# Redesigning a minibinder against a PD(D/E)XK endonuclease domain protein

The target is a PD(D/E)XK endonuclease domain-containing protein from unclassified Euryarchaeota, and the binder is a helical minibinder of 77 residues.

Target sequence: MAFRFEADLAEPLCAWLRAAGFRVCVEVPIVSRRADLFAWRGENVTAIEMKLHDWAEALHQAVAYQLAADWTWVAMPLAAASRAYRERWRFEAERVGLLAVDDRGKVRTPISAGRSPRLLPFVQDKILATWREPKVGDD

Starting binder: GLTVNEVLDAAARVAERTGVPNERFPKVIKSGREMAEELTAEEAIRSIKRYVRKVSNPEEYRRLVELKEALLREIEQ

Predicted complex (target, then binder):
């Protein structure tokens, strides 16, 4: 499938995350920004910025999510990710990873994320409390 | 009972006594104070414990473990 909109990346990325045991929320507010995907599995908290073309803007946004996520990624269609990979030193310098999504929805990891150097645990835990907690009692 | 600000005050006292474990620790404390009305003391303690587990620098980790243990001893009473 071709990706016409950034949101078209969400389905394969969510499927990939859920297959790995993550719970996933979309468009999660983090301070003054909004993470496209916010996911957790135990103590692993991961944020993904989805972008069709502009890897540099996506990287800038992803760095902002490092306040709340242990691992932060830019996700792009495969061709765009290949172009972003030419600048991999910029991703590595920020400890932000790169995900590549092909036209069949398969997700590859050309650049591994490093653990966030900017984590504020109280910010992370507040977001988790807001989005993790069920609103319905079982009584 | 124990309040969030009492937990954060104790953490700051321990850091003053034993040395600030890294440059980010004051910022971590500041973020907790800004959110104090949205947290319980138990939540604040869990967040500090989780933070310590997530630090990858070995020297910072060692200092943060010592700080956490001193903090827990201090707030027990």
């Amino acid at each position: 499938m071709a990706f016409r909109f950034e949101a078209d990346l969400a389905e394969p990325l969510c499927a990939w995350l859920r297959a790995a045991g993550f719970r996933v929320c979309v468009e999660v507010p983090i301070v003054s920004r909004r993470a496209d995907l916010f996911a957790w599995r135990g103590e692993n908290v991961t944020a993904i910025e989805m972008k069709l073309h502009d890897w540099a803007e996506a990287l800038h946004q992803a760095v902002a999510y490092q306040l709340a996520a242990d691992w932060t990624w830019v996700a792009m269609p495969l061709a765009a990710a290949s172009r972003a990979y030419r600048e991999r030193w910029r991703f590595e310098a920020e400890r932000v990873g790169l995900l590549a999504v092909d036209d069949r929805g398969k997700v590859r990891t050309p650049i591994s994320a490093g653990r966030s150097p900017r984590l504020l645990p109280f910010v992370q835990d507040k977001i988790l409390a807001t989005w993790r907690e069920p609103k319905v009692g079982d009584d | 009972g124990l309040t969030v600000n009492e937990v954060l005050d104790a953490a700051a006292r321990v850091a003053e006594r034993t040395g600030v474990p890294n440059e980010r620790f004051p910022k971590v404390i500041k973020s907790g104070r800004e959110m104090a009305e949205e947290l319980t003391a138990e939540e604040a303690i869990r967040s500090i414990k989780r933070y310590v587990r997530k630090v990858s620098n070995p020297e910072e980790y060692r200092r943060l473990v010592e700080l956490k243990e001193a903090l827990l001893r201090e707030i027990e009473q």

The site centers on a target loop, Pro117 to Leu120, and the helix that follows it. Leu120, Pro121, Phe122 and Val123 form a nonpolar patch, with the target's charged Glu43, Asp70, Asp125 and Lys126 nearby. All structures and binding effects here, however plausible, are computed rather than measured.

## Round 1: Glu60→Phe

The binder is altered by Glu60→Phe, and its predicted grip on the target tightens. Position 60, in binder helix 4, makes no lasting target contact as either residue. Elsewhere, binder Tyr51 gains a contact with target Leu119, so the benefit may be indirect. The change is carried forward in the running best.

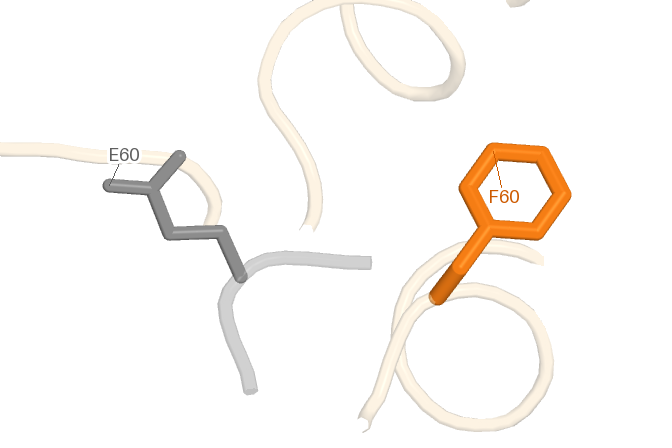
Glu60→Phe, with the old binder overlaid on the new pose, the old side chain gray and the new one orange; target residues, otherwise blue, are too distant to draw. Dashes in these pictures mark polar contacts in a single prediction; the text follows the consensus of the predictions, so the two can differ.

## Round 2: Arg50→Ala

The Arg50→Ala variant, set against the running best, is predicted to be a far weaker binder. Arg50, in binder helix 3, forms a salt bridge with target Asp125. With alanine, the binder cannot be placed reliably, which suggests that a methyl group cannot replace arginine's long, charged side chain. Arg50 stays.

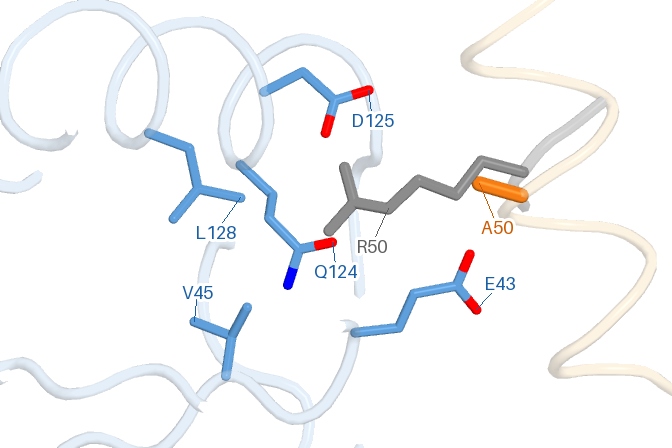
Arg50→Ala, overlaid on the earlier pose, with target Glu43, Gln124 and Asp125.

## Round 3: Lys54→Leu

Against the running best, Lys54→Leu loses heavily on predicted binding. From binder helix 3, Lys54 makes a salt bridge to target Asp70 and hydrogen bonds to target Gln124 and the Glu43 backbone. Leucine's side chain can form none of these, probably explaining why no dependable binding mode emerges. The change is dropped.

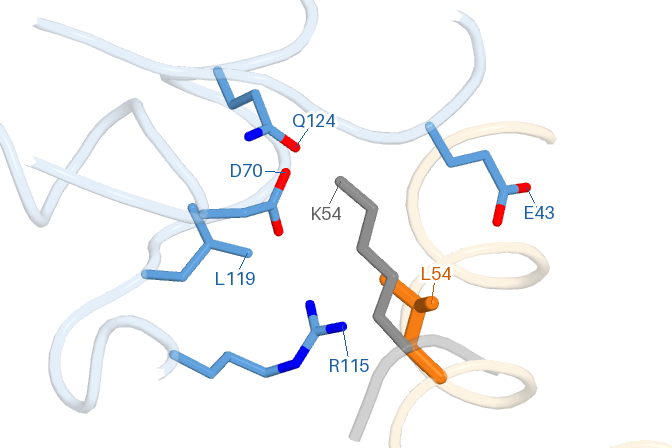
Lys54→Leu among target Glu43, Asp70, Arg115 and Gln124.

## Round 4: Leu39→Ala

Carrying Leu39→Ala, the modelled complex appears much less stable than the running best. Leu39 sits in a binder loop and rests against target Phe122. The variant's position on the target is uncertain, plausibly because alanine is too short to cover the aromatic ring. Leucine is retained.

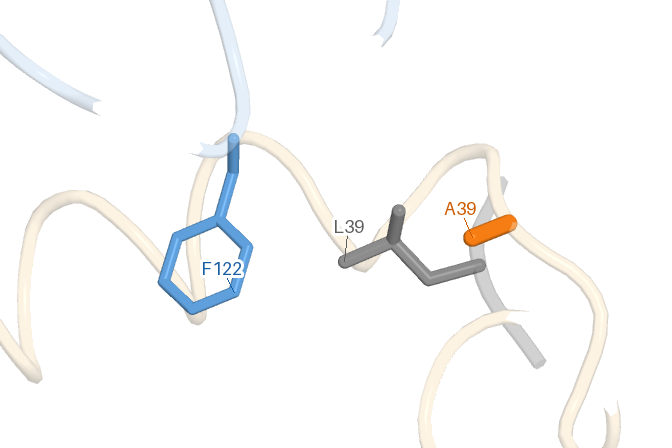
Leu39→Ala, superimposed on the earlier pose, beside target Phe122.

## Round 5: Arg50→Lys

The Arg50→Lys variant is built from the running best and is computed to be much the weaker binder. Lysine keeps the salt bridge to target Asp125 and adds a contact with target Glu43, while binder Tyr51 loses target Leu119. Positive charge alone seems insufficient; arginine's reach or its flat guanidinium group may matter. Arg50 remains.

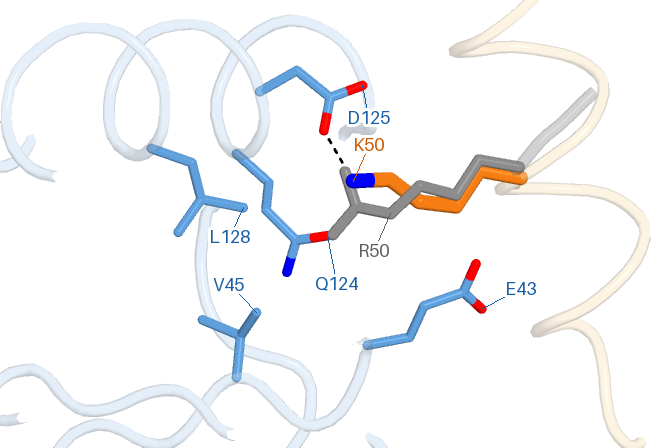
Arg50→Lys with target Glu43, Val45 and Asp125.

## Round 6: Glu38→Lys

Carrying Glu38→Lys, the binder forms a predicted interaction far weaker than that of the running best. Glu38, in binder helix 2, makes a salt bridge with target Lys126. Reversing the charge likely turns attraction into repulsion, and no trustworthy complex results. The change is discarded.

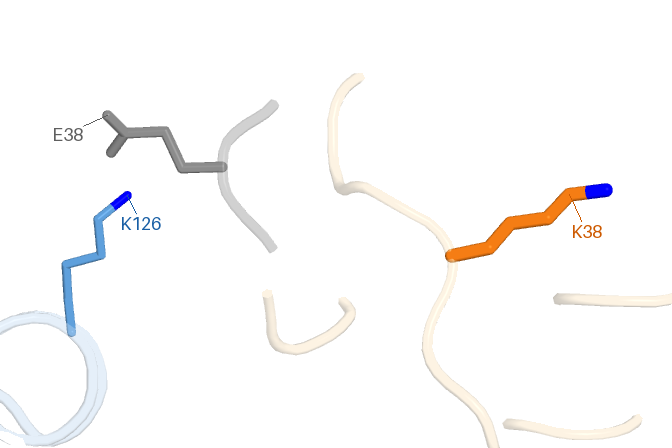
Glu38→Lys, overlaid on the earlier pose, near target Lys126.

## Round 7: Gly32→Val

The binder is altered by Gly32→Val, and its modelled grip loosens sharply. Gly32, in binder helix 2, only grazes target Phe122. With valine the binding mode is unresolved, perhaps because a branched side chain takes up room that the ring needs. Glycine stays.

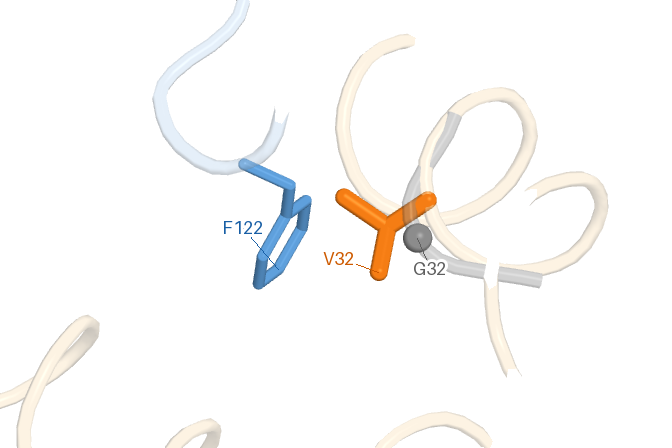
Gly32→Val, placed on the earlier pose, with target Phe122.

## Round 8: Glu38→Tyr

Set against the running best, Glu38→Tyr is expected to bind far more weakly. Tyrosine cannot reproduce the salt bridge to target Lys126, and the variant has no convincing placement. Since neutral and positive replacements both fare badly, losing the negative charge may be enough to explain both. Glu38 is kept.

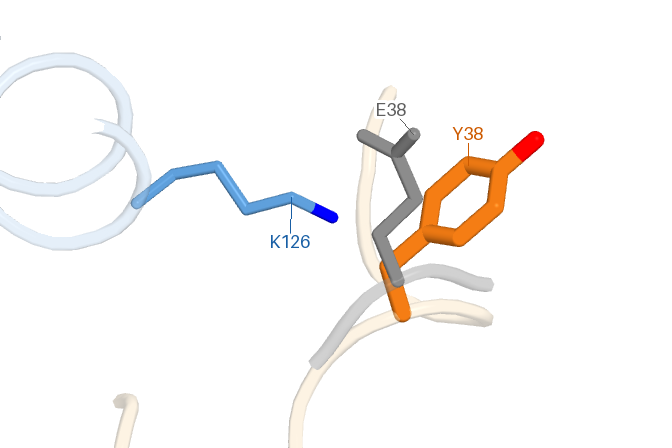
Glu38→Tyr, superimposed on the earlier pose, with target Lys126.

## Round 9: Arg24→Pro

Against the running best, Arg24→Pro loses on computed binding. Arg24, in binder helix 2, hydrogen-bonds to the backbone of target Pro117 and Arg118 and lies against the latter. Proline merely brushes Pro117, and binder Tyr51 loses target Leu119. Proline's inability to donate a hydrogen bond is a likely cause. The running best is unchanged.

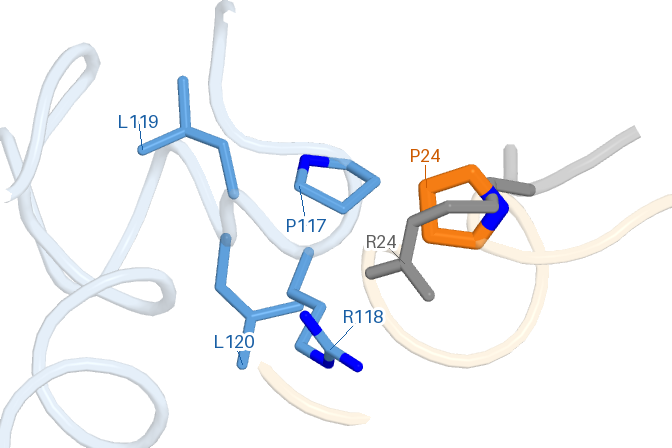
Arg24→Pro beside target Pro117, Arg118, Leu119 and Leu120.

## Round 10: Ser47→Ile

With Ser47→Ile, the predicted complex appears far less stable than the running best. Ser47, in binder helix 3, touches target Phe122 and hydrogen-bonds to target Asp125. Isoleucine removes the hydroxyl and adds bulk, either of which could explain why the variant's fit is left in doubt. Serine remains.

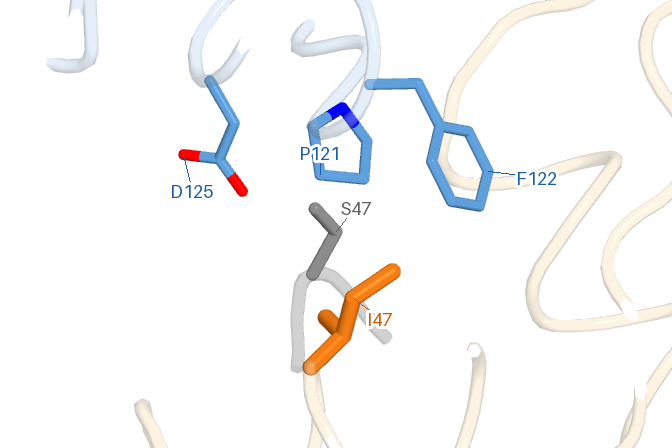
Ser47→Ile, overlaid on the earlier pose, with target Pro121, Phe122 and Asp125.

## Round 11: Lys27→Phe

Built from the running best, the Lys27→Phe variant is predicted to be much the weaker binder. Lys27, in binder helix 2, has only a glancing contact with target Leu120, yet phenylalanine leaves no reliable bound arrangement. The contacts do not explain so large a loss. The change is set aside.

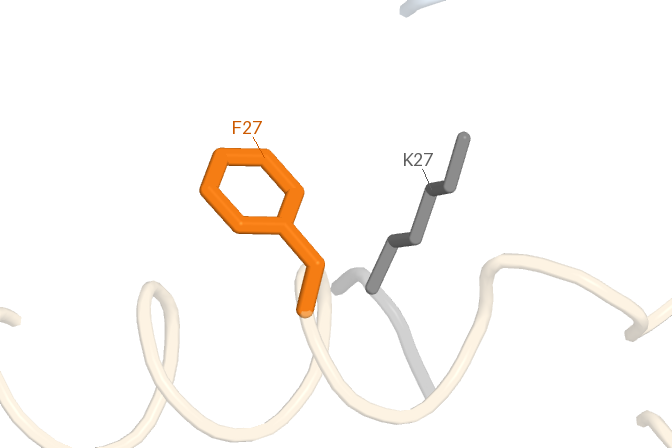
Lys27→Phe, placed on the earlier pose, with no target residue near enough to draw.

## Round 12: Met35→Gly

Carrying Met35→Gly, the binder has a far weaker computed interaction than the running best. Met35 extends from binder helix 2 across target Phe122, Val123 and Lys126. Glycine removes that surface and may also loosen the helix, and the variant cannot be positioned with confidence. Met35 stays.

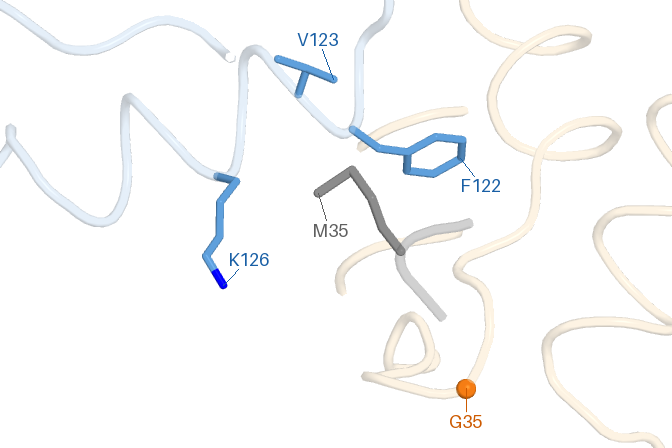
Met35→Gly, superimposed on the earlier pose, with target Phe122, Val123 and Lys126.

## Round 13: Arg24→Gln

The binder is altered by Arg24→Gln, and its predicted grip tightens. Glutamine still lies against target Arg118, but hydrogen-bonds to the target backbone at Arg118 and Leu119 instead of Pro117 and Arg118. Binder Arg50 also gains a contact with target Glu43. A neutral amide, able to donate and accept hydrogen bonds, may suit this positively charged loop better. The change joins Phe60 in the running best.

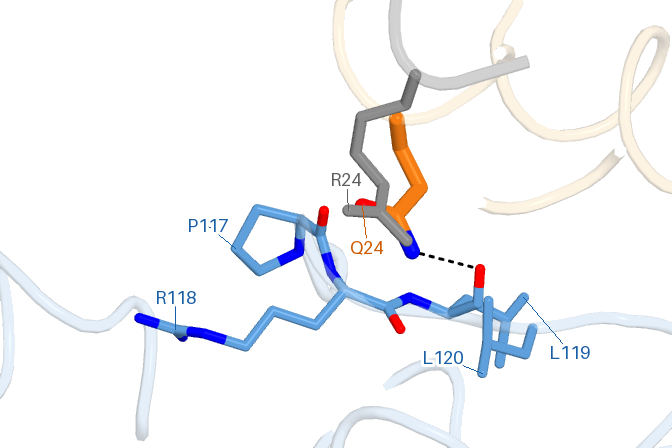
Arg24→Gln beside target Pro117, Arg118, Leu119 and Leu120.

## Round 14: Ser31→Tyr

The Ser31→Tyr variant, set against the running best, is modelled as a far weaker binder. Ser31, in binder helix 2, sits against target Leu120. Tyrosine yields no credible bound structure, possibly because its ring is too large for the gap. Serine is retained.

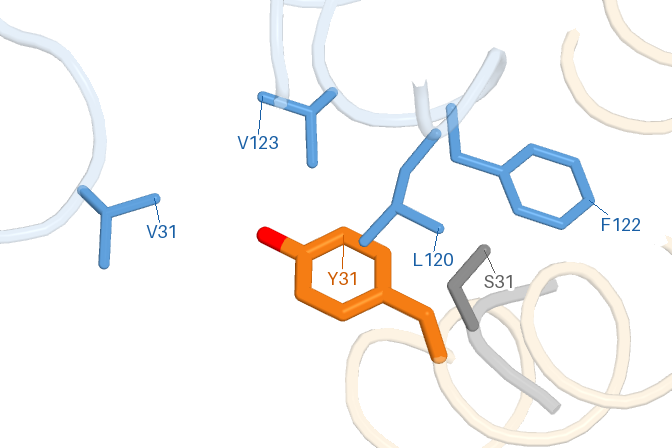
Ser31→Tyr with target Leu120, Phe122 and Val123.

## Round 15: Gln24→Leu

Against the running best, Gln24→Leu loses by a wide margin on predicted binding. Leucine keeps the contact with target Arg118 but gives up the hydrogen bonds to the loop backbone, and binder Tyr51 loses target Leu119. Together with the proline result, this suggests that hydrogen bonding matters at position 24. Gln24 stays.

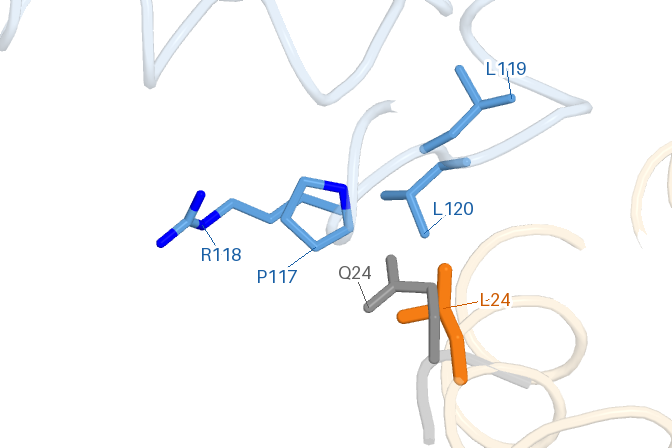
Gln24→Leu beside target Pro117, Arg118, Leu119 and Leu120.

## Round 16: Val28→Phe

Carrying Val28→Phe, the computed complex appears much less stable than the running best. Val28, in binder helix 2, nestles against target Pro121 and Phe122. Phenylalanine is also nonpolar but leaves the placement uncertain, so crowding is a plausible cause. Valine is kept.

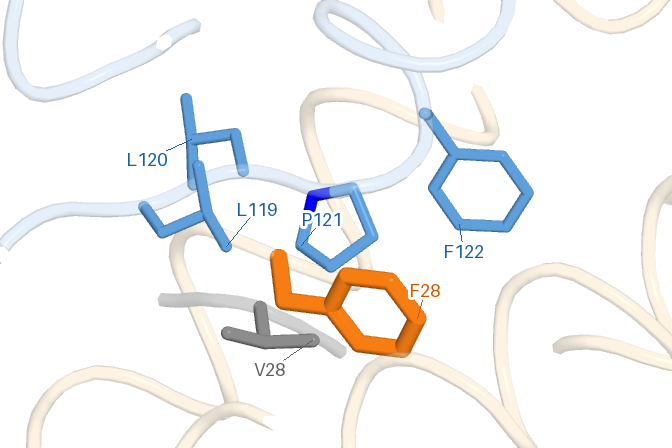
Val28→Phe, overlaid on the earlier pose, with target Leu120, Pro121 and Phe122.

## What this target wants from a binder

The best design overall carries Arg24→Gln + Glu60→Phe. It is predicted to bind far better than the start, with a confidently modelled interface.

Final binder: GLTVNEVLDAAARVAERTGVPNEQFPKVIKSGREMAEELTAEEAIRSIKRYVRKVSNPEFYRRLVELKEALLREIEQ

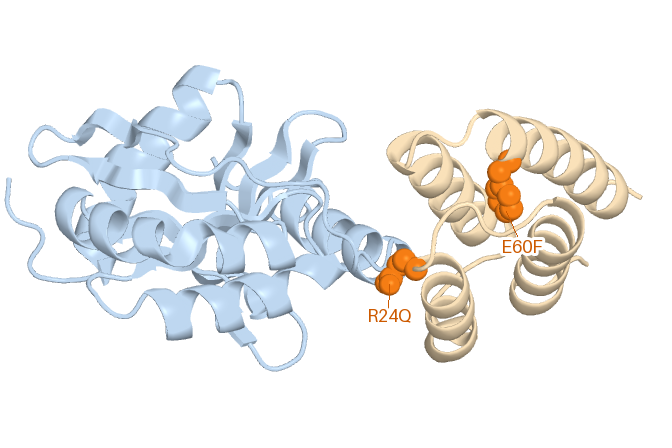
The final complex, with the target pale blue, the binder pale orange, and binder Gln24 and Phe60 as orange spheres.

The predictions favor a close nonpolar fit around target Phe122, supplied by binder Leu8, Val28, Met35, Leu39 and Ile48, with binder Tyr51 against target Leu119 and Pro121. They disfavor trimming binder positions 35 and 39, or adding bulk at 28, 31, 32 and 47.

Around that patch, they favor specific polar partners: binder Glu38 for target Lys126, binder Ser47 and Arg50 for target Asp125, and binder Lys54 for target Asp70, Gln124 and the Glu43 backbone. Every replacement tried at these positions is strongly disfavored, even lysine for arginine. Binder Arg53 also pairs with target Glu43 but is untested.

At binder position 24, the predictions prefer an amide that hydrogen-bonds to the target loop over arginine, proline or leucine. They also favor phenylalanine at binder position 60 but not at 27, though direct contacts explain neither preference.